# Mutating a nanobody against a PAS/PAC domain

The target was a PAS/PAC domain from Propionibacteriaceae.

Target sequence: MEHAELLSRTVDQAGDAIVVIDREGLVRAWNRKAEELFGHKGADMLGEPLTAMIPERLRAPHDKGFKAAMDSGHLASDGRARRTKALRPDGSTVYVTMTFAVVTDAEGQALGSVAVAREWVRDA

Starting nanobody, numbered sequentially along the chain: QVQLVETGGGLVQPGGSLRLSCAASGFTFRLNYIGWARQVPGKGLEWVSYIKVNGRTAYQSSVKGRFTISRDNAKSTVYLQMNSLKPEDTAVYYCARVELKYPGGEEIPEMDYWGQGTQVTVSS

Predicted complex (target, then binder):
Amino acid sequence: MEHAELLSRTVDQAGDAIVVIDREGLVRAWNRKAEELFGHKGADMLGEPLTAMIPERLRAPHDKGFKAAMDSGHLASDGRARRTKALRPDGSTVYVTMTFAVVTDAEGQALGSVAVAREWVRDA
Amino acid sequence: QVQLVETGGGLVQPGGSLRLSCAASGFTFRLNYIGWARQVPGKGLEWVSYIKVNGRTAYQSSVKGRFTISRDNAKSTVYLQMNSLKPEDTAVYYCARVELKYPGGEEIPEMDYWGQGTQVTVSS
Repeated sequence: MEHAELLSRTVDQAGDAIVVIDREGLVRAWNRKAEELFGHKGADMLGEPLTAMIPERLRAPHDKGFKAAMDSGHLASDGRARRTKALRPDGSTVYVTMTFAVVTDAEGQALGSVAVAREWVRDA
Repeated sequence: QVQLVETGGGLVQPGGSLRLSCAASGFTFRLNYIGWARQVPGKGLEWVSYIKVNGRTAYQSSVKGRFTISRDNAKSTVYLQMNSLKPEDTAVYYCARVELKYPGGEEIPEMDYWGQGTQVTVSS
């Protein structure tokens, strides 16, 4: 098995949702758990911006933060778990616990970002 | 500064074909959704088709199977191939940038209109 194939299958089969977007904000990875958690199929999301899953009022703040992260190569909250919400195709929301990291090349230039998420369940 | 220029309209007999073109400038074409709307005489403006960043398409039910939208990112151009034309397709066709909204989970295109449109007339 090629090293790249093993890594690709590892991302796809990981136990949490993994979403990768490039510097331009386009989806480059959308694993099996992301399909389950967010309800969007990978084939529908690959090569698309995240607009469909971001509630409208949160889109401008998200875009601003993403641009700043791509320009700088890091985030202040890099690696810290945070709670947020996303839209499913039926218009319902899912609340998630998410970590977020900027992916950089050897020179520290941002290549994109990775989000790792699982469903957040409020105490009953 | 944003410009969308439609060409390719004309007079055609029922059952005929036309290909519309839309040359875009003033924005990052490959990162935007683009679509077509039409102004039918005596009726309001209606969306016809749109194409997403990843190339996925949507069509109004009245044109599905007869019209094909496509894009050429290298030329910053969107096309609408119109086949099996009917008298009810007679309209001014406009090219527009598209933003998608998801009220209640239903995908709804909102379109900005640029340029003066191109007349399509289907008549004997």

All structures and binding effects described here, however believable, were computed rather than measured.

## Design 1: Glu99→Asp

The first mutation shortened Glu99 in the nanobody's CDR3 while keeping its negative charge. The starting design had no reliable placement on the target, so none of its residues had assignable contacts. Computed binding went down. The variant could not be placed either, and the starting design remained the incumbent.

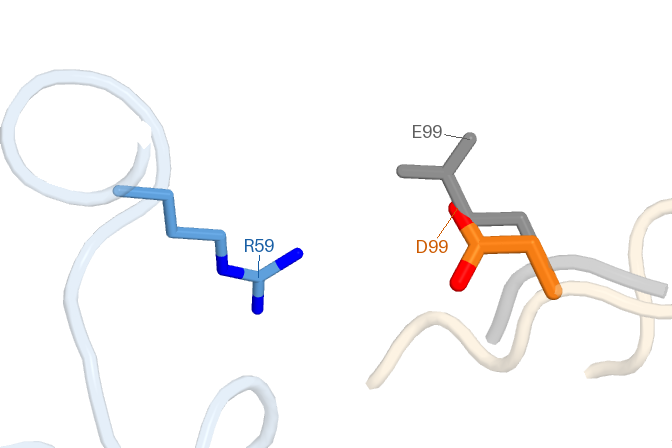
Glu99→Asp with target Arg59, showing the old side chain in gray, the new one in orange and the target residue in blue. Dashes in these pictures mark polar contacts in a single prediction; only those that persist from model to model count as bonds in the text.

## Design 2: Tyr33→Met, Arg56→His, Gly105→Glu

This design changed one residue in each binding loop: Tyr33 in CDR1, Arg56 in CDR2 and Gly105 in CDR3. Together, the mutations were predicted to impair binding. The complex stayed ill-defined, and no single mutation could be blamed.

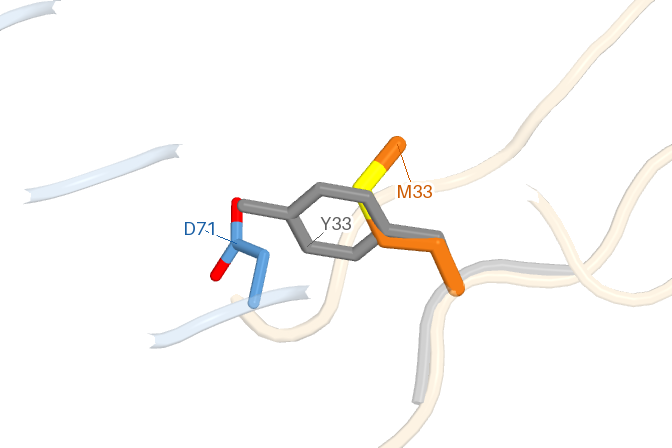
Tyr33→Met with target Asp71, the old binder overlaid on the new pose.

## Design 3: Leu31→Arg, Tyr33→Ile, Arg56→Tyr

Here CDR1 gained a positive charge and lost an aromatic ring, while CDR2 made the opposite trade. Computed binding fell below that of the starting design. No trustworthy contacts emerged to explain why.

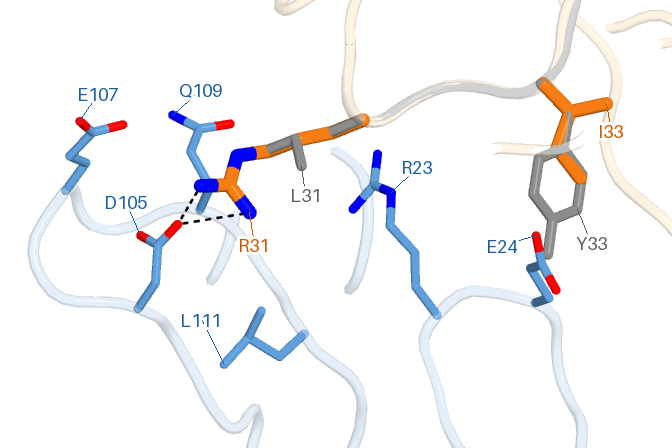
Leu31→Arg and Tyr33→Ile with target residues including Arg23, Glu24, Asp105 and Glu107, the old binder overlaid on the new pose.

## Design 4: Arg30→Ser, Lys101→Gly, Glu110→Ser

Three long, charged nanobody residues, Arg30 in CDR1 and Lys101 and Glu110 in CDR3, became small and neutral. The prediction was for impaired binding. With the nanobody's position still uncertain, the cause could not be traced.

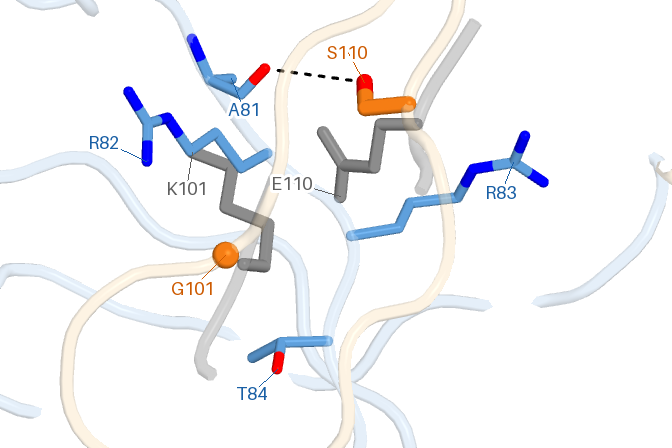
Lys101→Gly and Glu110→Ser with target Ala81 through Thr84, the old binder overlaid on the new pose.

## Design 5: Asn54→Ser, Arg56→Tyr, Gly105→Leu

In CDR2, Asn54 became smaller and Arg56 became aromatic, while the flexible Gly105 in CDR3 gained a hydrophobic side chain. Computed binding went down, again without a dependable model of the complex. The starting design stayed the incumbent.

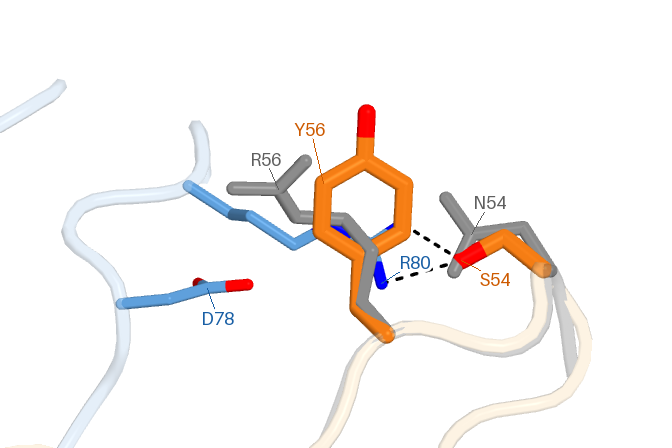
Asn54→Ser and Arg56→Tyr with target Asp78 and Arg80, the old binder overlaid on the new pose.

## Design 6: Arg56→Ile

CDR2's Arg56, which had no defined partner, was replaced by a shorter, branched, uncharged residue. Computed binding went up, and this design became the incumbent.

The nanobody now settled on a definite site, although Ile56 only grazed target Ala43 and Asp44. So light a contact hardly explained the gain. A compact side chain may have suited the loop, which met the target more closely through nearby Asn54.

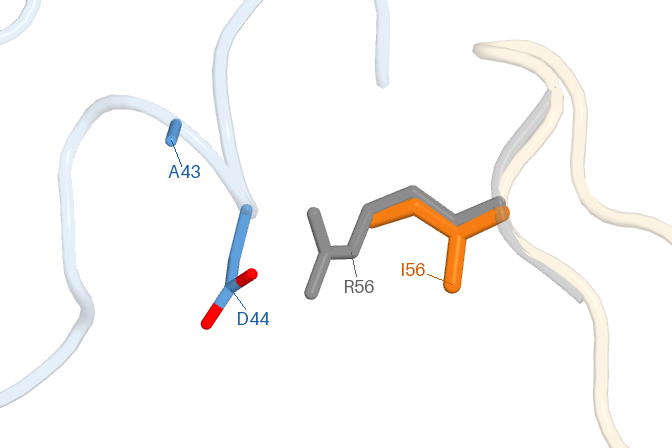
Arg56→Ile with target Ala43 and Asp44.

## Design 7: Asn54→Ile

Isoleucine replaced CDR2's Asn54. In the incumbent, this asparagine hydrogen-bonded to the backbone of target Asp44 and Leu46, rested against Gly47 and Glu48, and bonded to Glu48 through its own backbone. Computed binding dropped sharply.

The variant lost its defined placement. Isoleucine is similar in size but has no amide, so the missing side-chain hydrogen bonds were the likely cause.

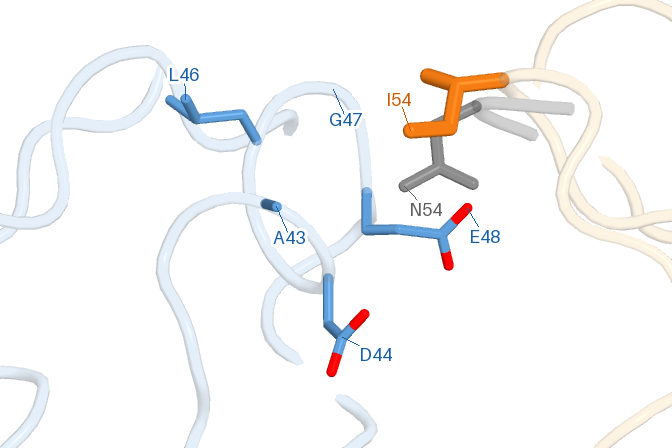
Asn54→Ile overlaid on the earlier pose, with target Ala43, Asp44, Leu46, Gly47 and Glu48.

## Design 8: Leu31→Ile

Leu31 in CDR1, which lay against target Glu24 and Leu26, was exchanged for its isomer. The mutation was predicted to impair binding, and the complex became uncertain. Both residues are hydrophobic, so shape probably mattered: isoleucine branches closer to the backbone and may have fitted this patch less well. Leu31 stayed.

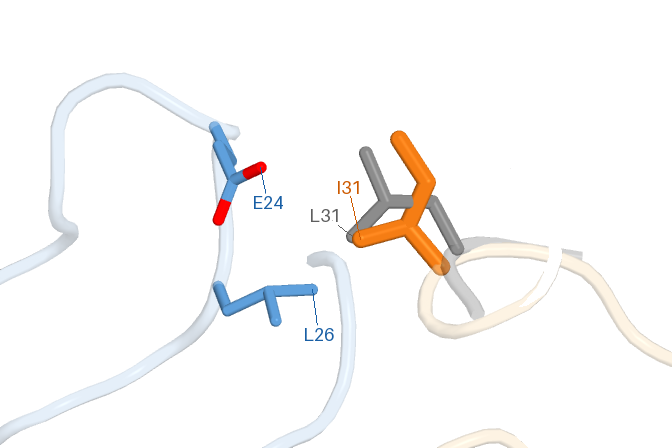
Leu31→Ile with target Glu24 and Leu26.

## Design 9: Glu99→Asp

The mutation from design 1 was now made on the incumbent carrying Ile56, where CDR3's Glu99 brushed target Arg59. Computed binding rose, and Asp99 was carried forward.

The shorter acid also made only marginal contact with Arg59, so the contacts did not account for the gain. The same mutation had given opposite results in two backgrounds, perhaps because it helped only once the nanobody had a settled site.

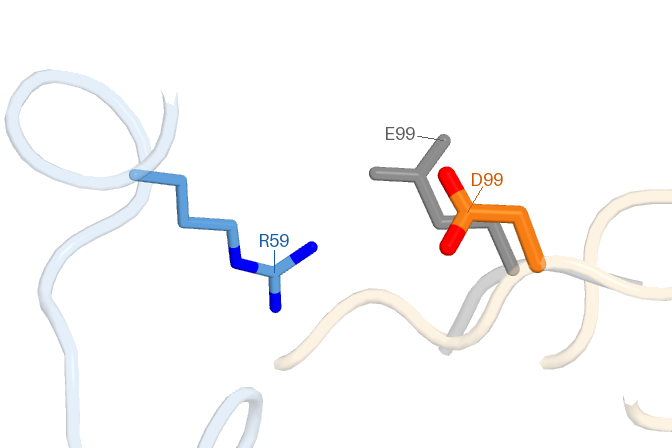
Glu99→Asp with target Arg59.

## Design 10: Tyr33→Arg, Ile34→Met, Glu110→Tyr

Of the three residues changed, CDR1's Tyr33 leaned on target Glu48 and hydrogen-bonded to it, while its neighbor Ile34 and CDR3's Glu110 had no consistent target contact. The combination was predicted to improve binding and became the incumbent.

Arg33 formed a salt bridge with target Glu48, lay against Pro49 and hydrogen-bonded to Thr51. Met34 and Tyr110 found no lasting partners. Elsewhere, nanobody Lys101 lost its salt bridge to target Glu56 but also escaped the like charge of target Arg59. Pairing Arg33 with an acid plausibly helped, though this design alone could not apportion the credit.

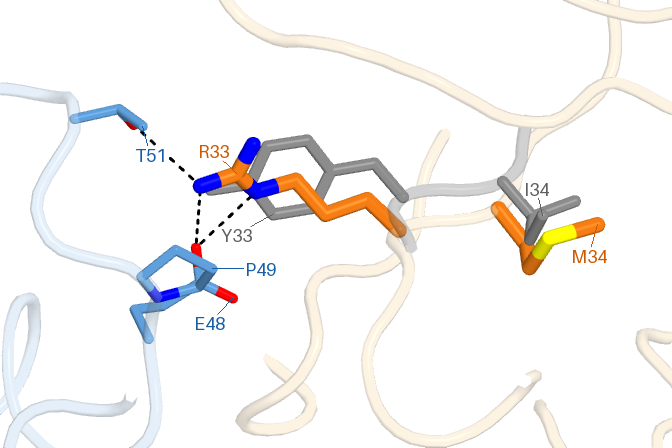
Tyr33→Arg and Ile34→Met with target Glu48, Pro49 and Thr51.

## Design 11: Asn54→Arg

Arginine took the place of CDR2's Asn54, which still held the target backbone at Asp44 and Leu46. A large fall in computed binding followed, and the nanobody could no longer be placed reliably. Arginine can donate hydrogen bonds, and the nearby target surface was acidic, but its side chain was probably too long to reproduce asparagine's close fit.

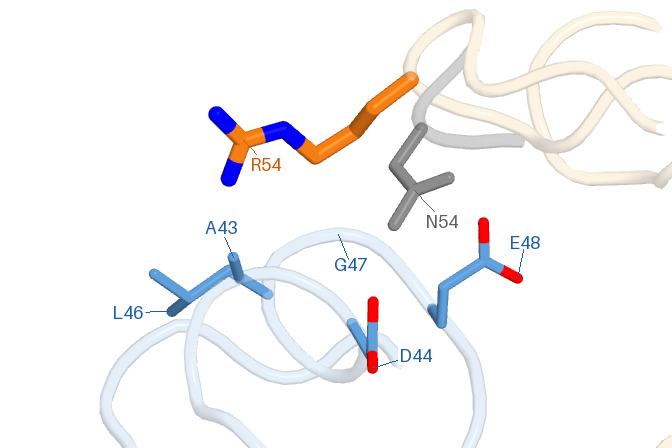
Asn54→Arg with target Ala43, Asp44, Leu46, Gly47 and Glu48.

## Design 12: Arg33→Tyr, Ile56→Arg, Met111→Phe

This design restored two starting residues and added an aromatic ring to CDR3. Nanobody Arg33 had engaged target Glu48, Pro49 and Thr51, Ile56 had skimmed target Ala43 and Asp44, and Met111 had no regular partner. The mutations were predicted to impair binding severely.

No well-defined complex remained. Losing the Arg33 salt bridge may have contributed, but the three effects could not be separated here.

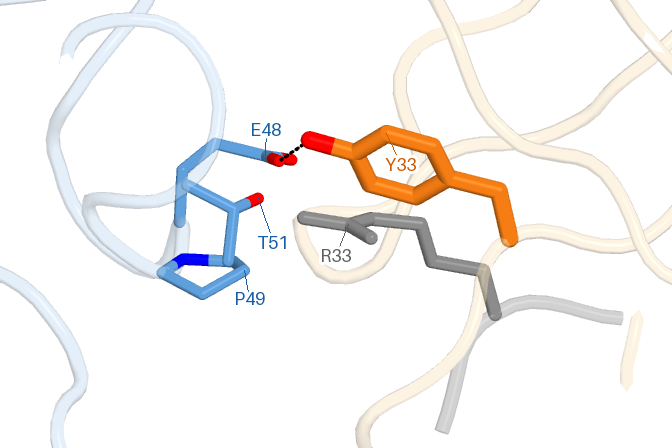
Arg33→Tyr with target Glu48, Pro49 and Thr51.

## Design 13: Glu106→Lys

This mutation reversed the charge of CDR3's Glu106, which had no persistent contact with the target. Computed binding went up, giving a new incumbent.

Lys106 made no steady contact either, but nanobody Lys101 regained its salt bridge with target Glu56. The benefit therefore seemed indirect, perhaps arising from a shift in the loop or a better charge match with a largely acidic site.

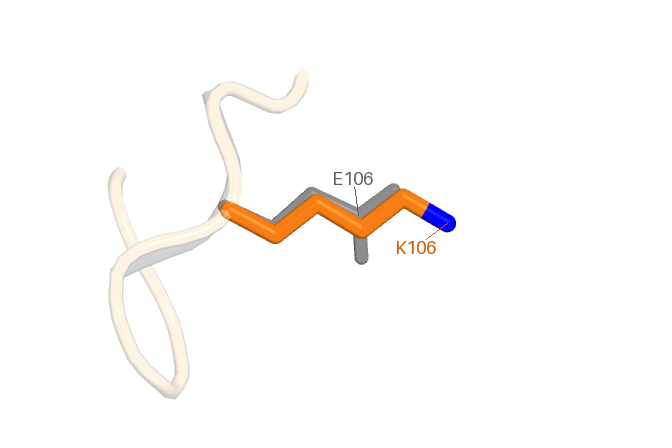
Glu106→Lys, with no target residue close enough to be drawn.

## Design 14: Arg33→Tyr

Tyrosine was restored on its own in CDR1, replacing the arginine that touched target Glu48, Pro49 and Thr51. Computed binding declined, so Arg33 was kept.

Tyr33 lay against target Glu48 and hydrogen-bonded to it, and nanobody Ile56 pressed more closely on target Asp44. However, the salt bridge and this position's contacts with Pro49 and Thr51 were gone. The single mutation isolated arginine's predicted advantage, which probably came from its charge and reach.

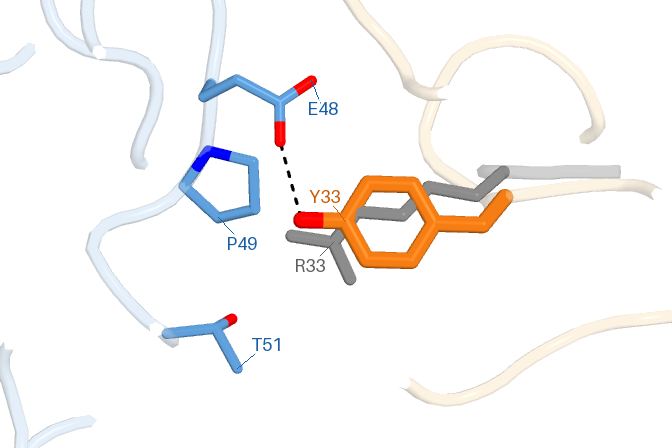
Arg33→Tyr with target Glu48, Pro49 and Thr51.

## Design 15: Arg30→His, Leu31→Tyr, Asn54→His

Three nanobody residues received ring-bearing side chains. In CDR1, Arg30 had formed a salt bridge with target Glu24, and Leu31 had rested on target Glu24 and Leu26. In CDR2, Asn54 had bonded to the target backbone. Computed binding went down steeply.

The variant had no dependable placement. Two contact patches were probably disturbed at once, and each mutation's share was unknown.

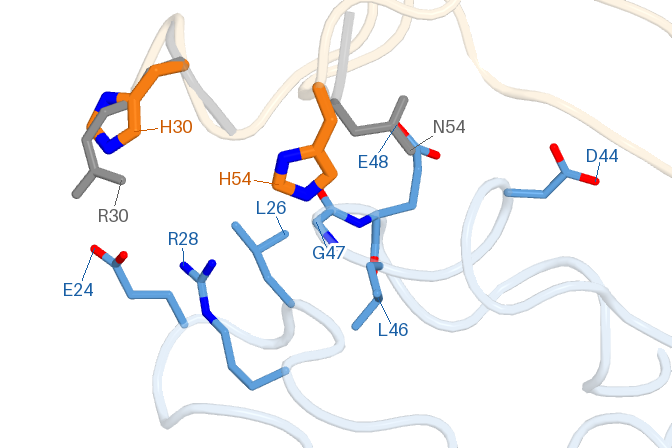
Asn54→His and Arg30→His overlaid on the earlier pose, with target residues including Glu24, Leu26, Asp44 and Glu48.

## Design 16: Ile56→Arg

CDR2's Ile56, in light contact with target Ala43 and Asp44, was returned to arginine with no other change. This was predicted to impair binding, and the incumbent stood.

Arg56 actually made closer contacts, lying against target Ala43 and forming a salt bridge with Asp44. Meanwhile, the bridge between nanobody Lys101 and target Glu56 disappeared. The new charge pair may not have repaid that loss, or the cost of immobilizing a long, flexible side chain.

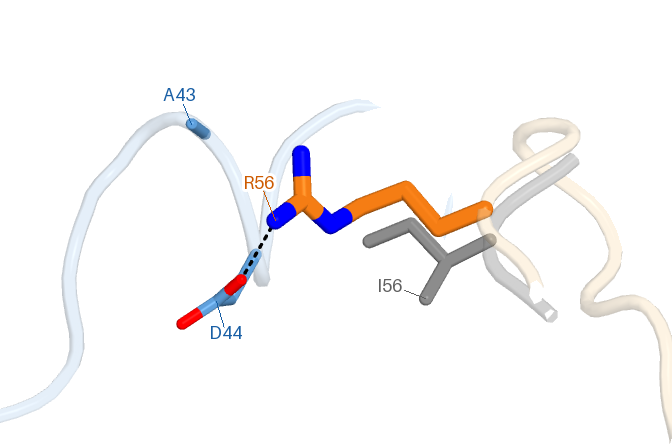
Ile56→Arg with target Ala43 and Asp44.

## Design 17: Asn54→Tyr

Tyrosine replaced CDR2's Asn54, which bonded to the backbone of target Asp44 and Leu46 and nestled against Gly47 and Glu48. Computed binding fell far below the incumbent's, and the complex lost its definition. Like the other replacements here, tyrosine probably could not put hydrogen-bonding groups where the small amide had held them.

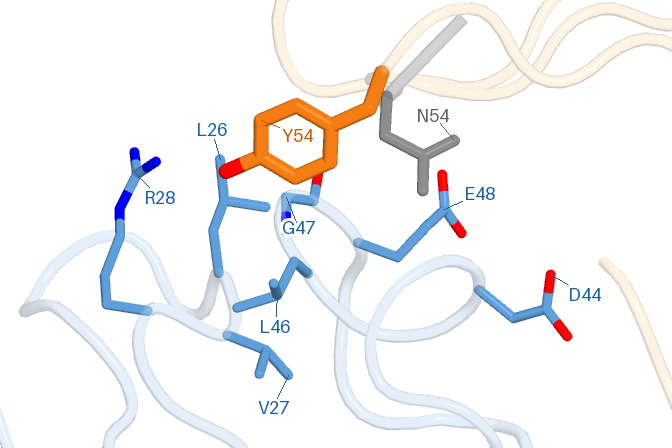
Asn54→Tyr overlaid on the earlier pose, with target residues including Leu26, Asp44, Leu46, Gly47 and Glu48.

## The final design

The best design overall was design 13: QVQLVETGGGLVQPGGSLRLSCAASGFTFRLNRMGWARQVPGKGLEWVSYIKVNGITAYQSSVKGRFTISRDNAKSTVYLQMNSLKPEDTAVYYCARVDLKYPGGKEIPYMDYWGQGTQVTVSS

It carried Tyr33→Arg, Ile34→Met, Arg56→Ile, Glu99→Asp, Glu106→Lys and Glu110→Tyr. Its computed binding was far above that of the starting design, and its predicted interface was well defined.

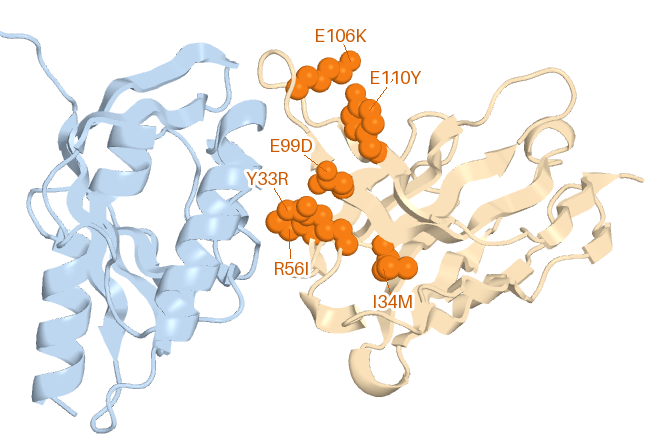
The final complex, with the target in pale blue, the nanobody in pale orange and side chains that differ from the start as orange spheres.

## What the predictions favored

The predictions favored a nanobody centered on the target's Leu46–Pro49 loop. The clearest preference was for asparagine at nanobody position 54, whose small amide bonded to the target backbone. Beside it, nanobody Lys52 rested on target Glu48, and hydrophobic Val53 covered target Leu26 and Pro49 while its backbone bonded to Glu48. Arginine was preferred over tyrosine at position 33, facing the same acid, and leucine over isoleucine at position 31.

Complementary charges surrounded this center in the final model: nanobody Arg30, Lys101 and Asp99 formed salt bridges with target Glu24, Glu56 and Arg59, respectively. The backbone of nanobody Leu100 also bonded to target Arg59, and Tyr102 lay against target Thr51 and Ala52. Of these surrounding positions, only 99 was tested alone. With little or no direct contact, compact isoleucine was favored at nanobody position 56, and lysine over glutamate at 106.

The predictions argued against replacing Asn54, moving the branch of Leu31 or returning Arg33 to tyrosine. They also disfavored arginine at position 56, despite the salt bridge it offered.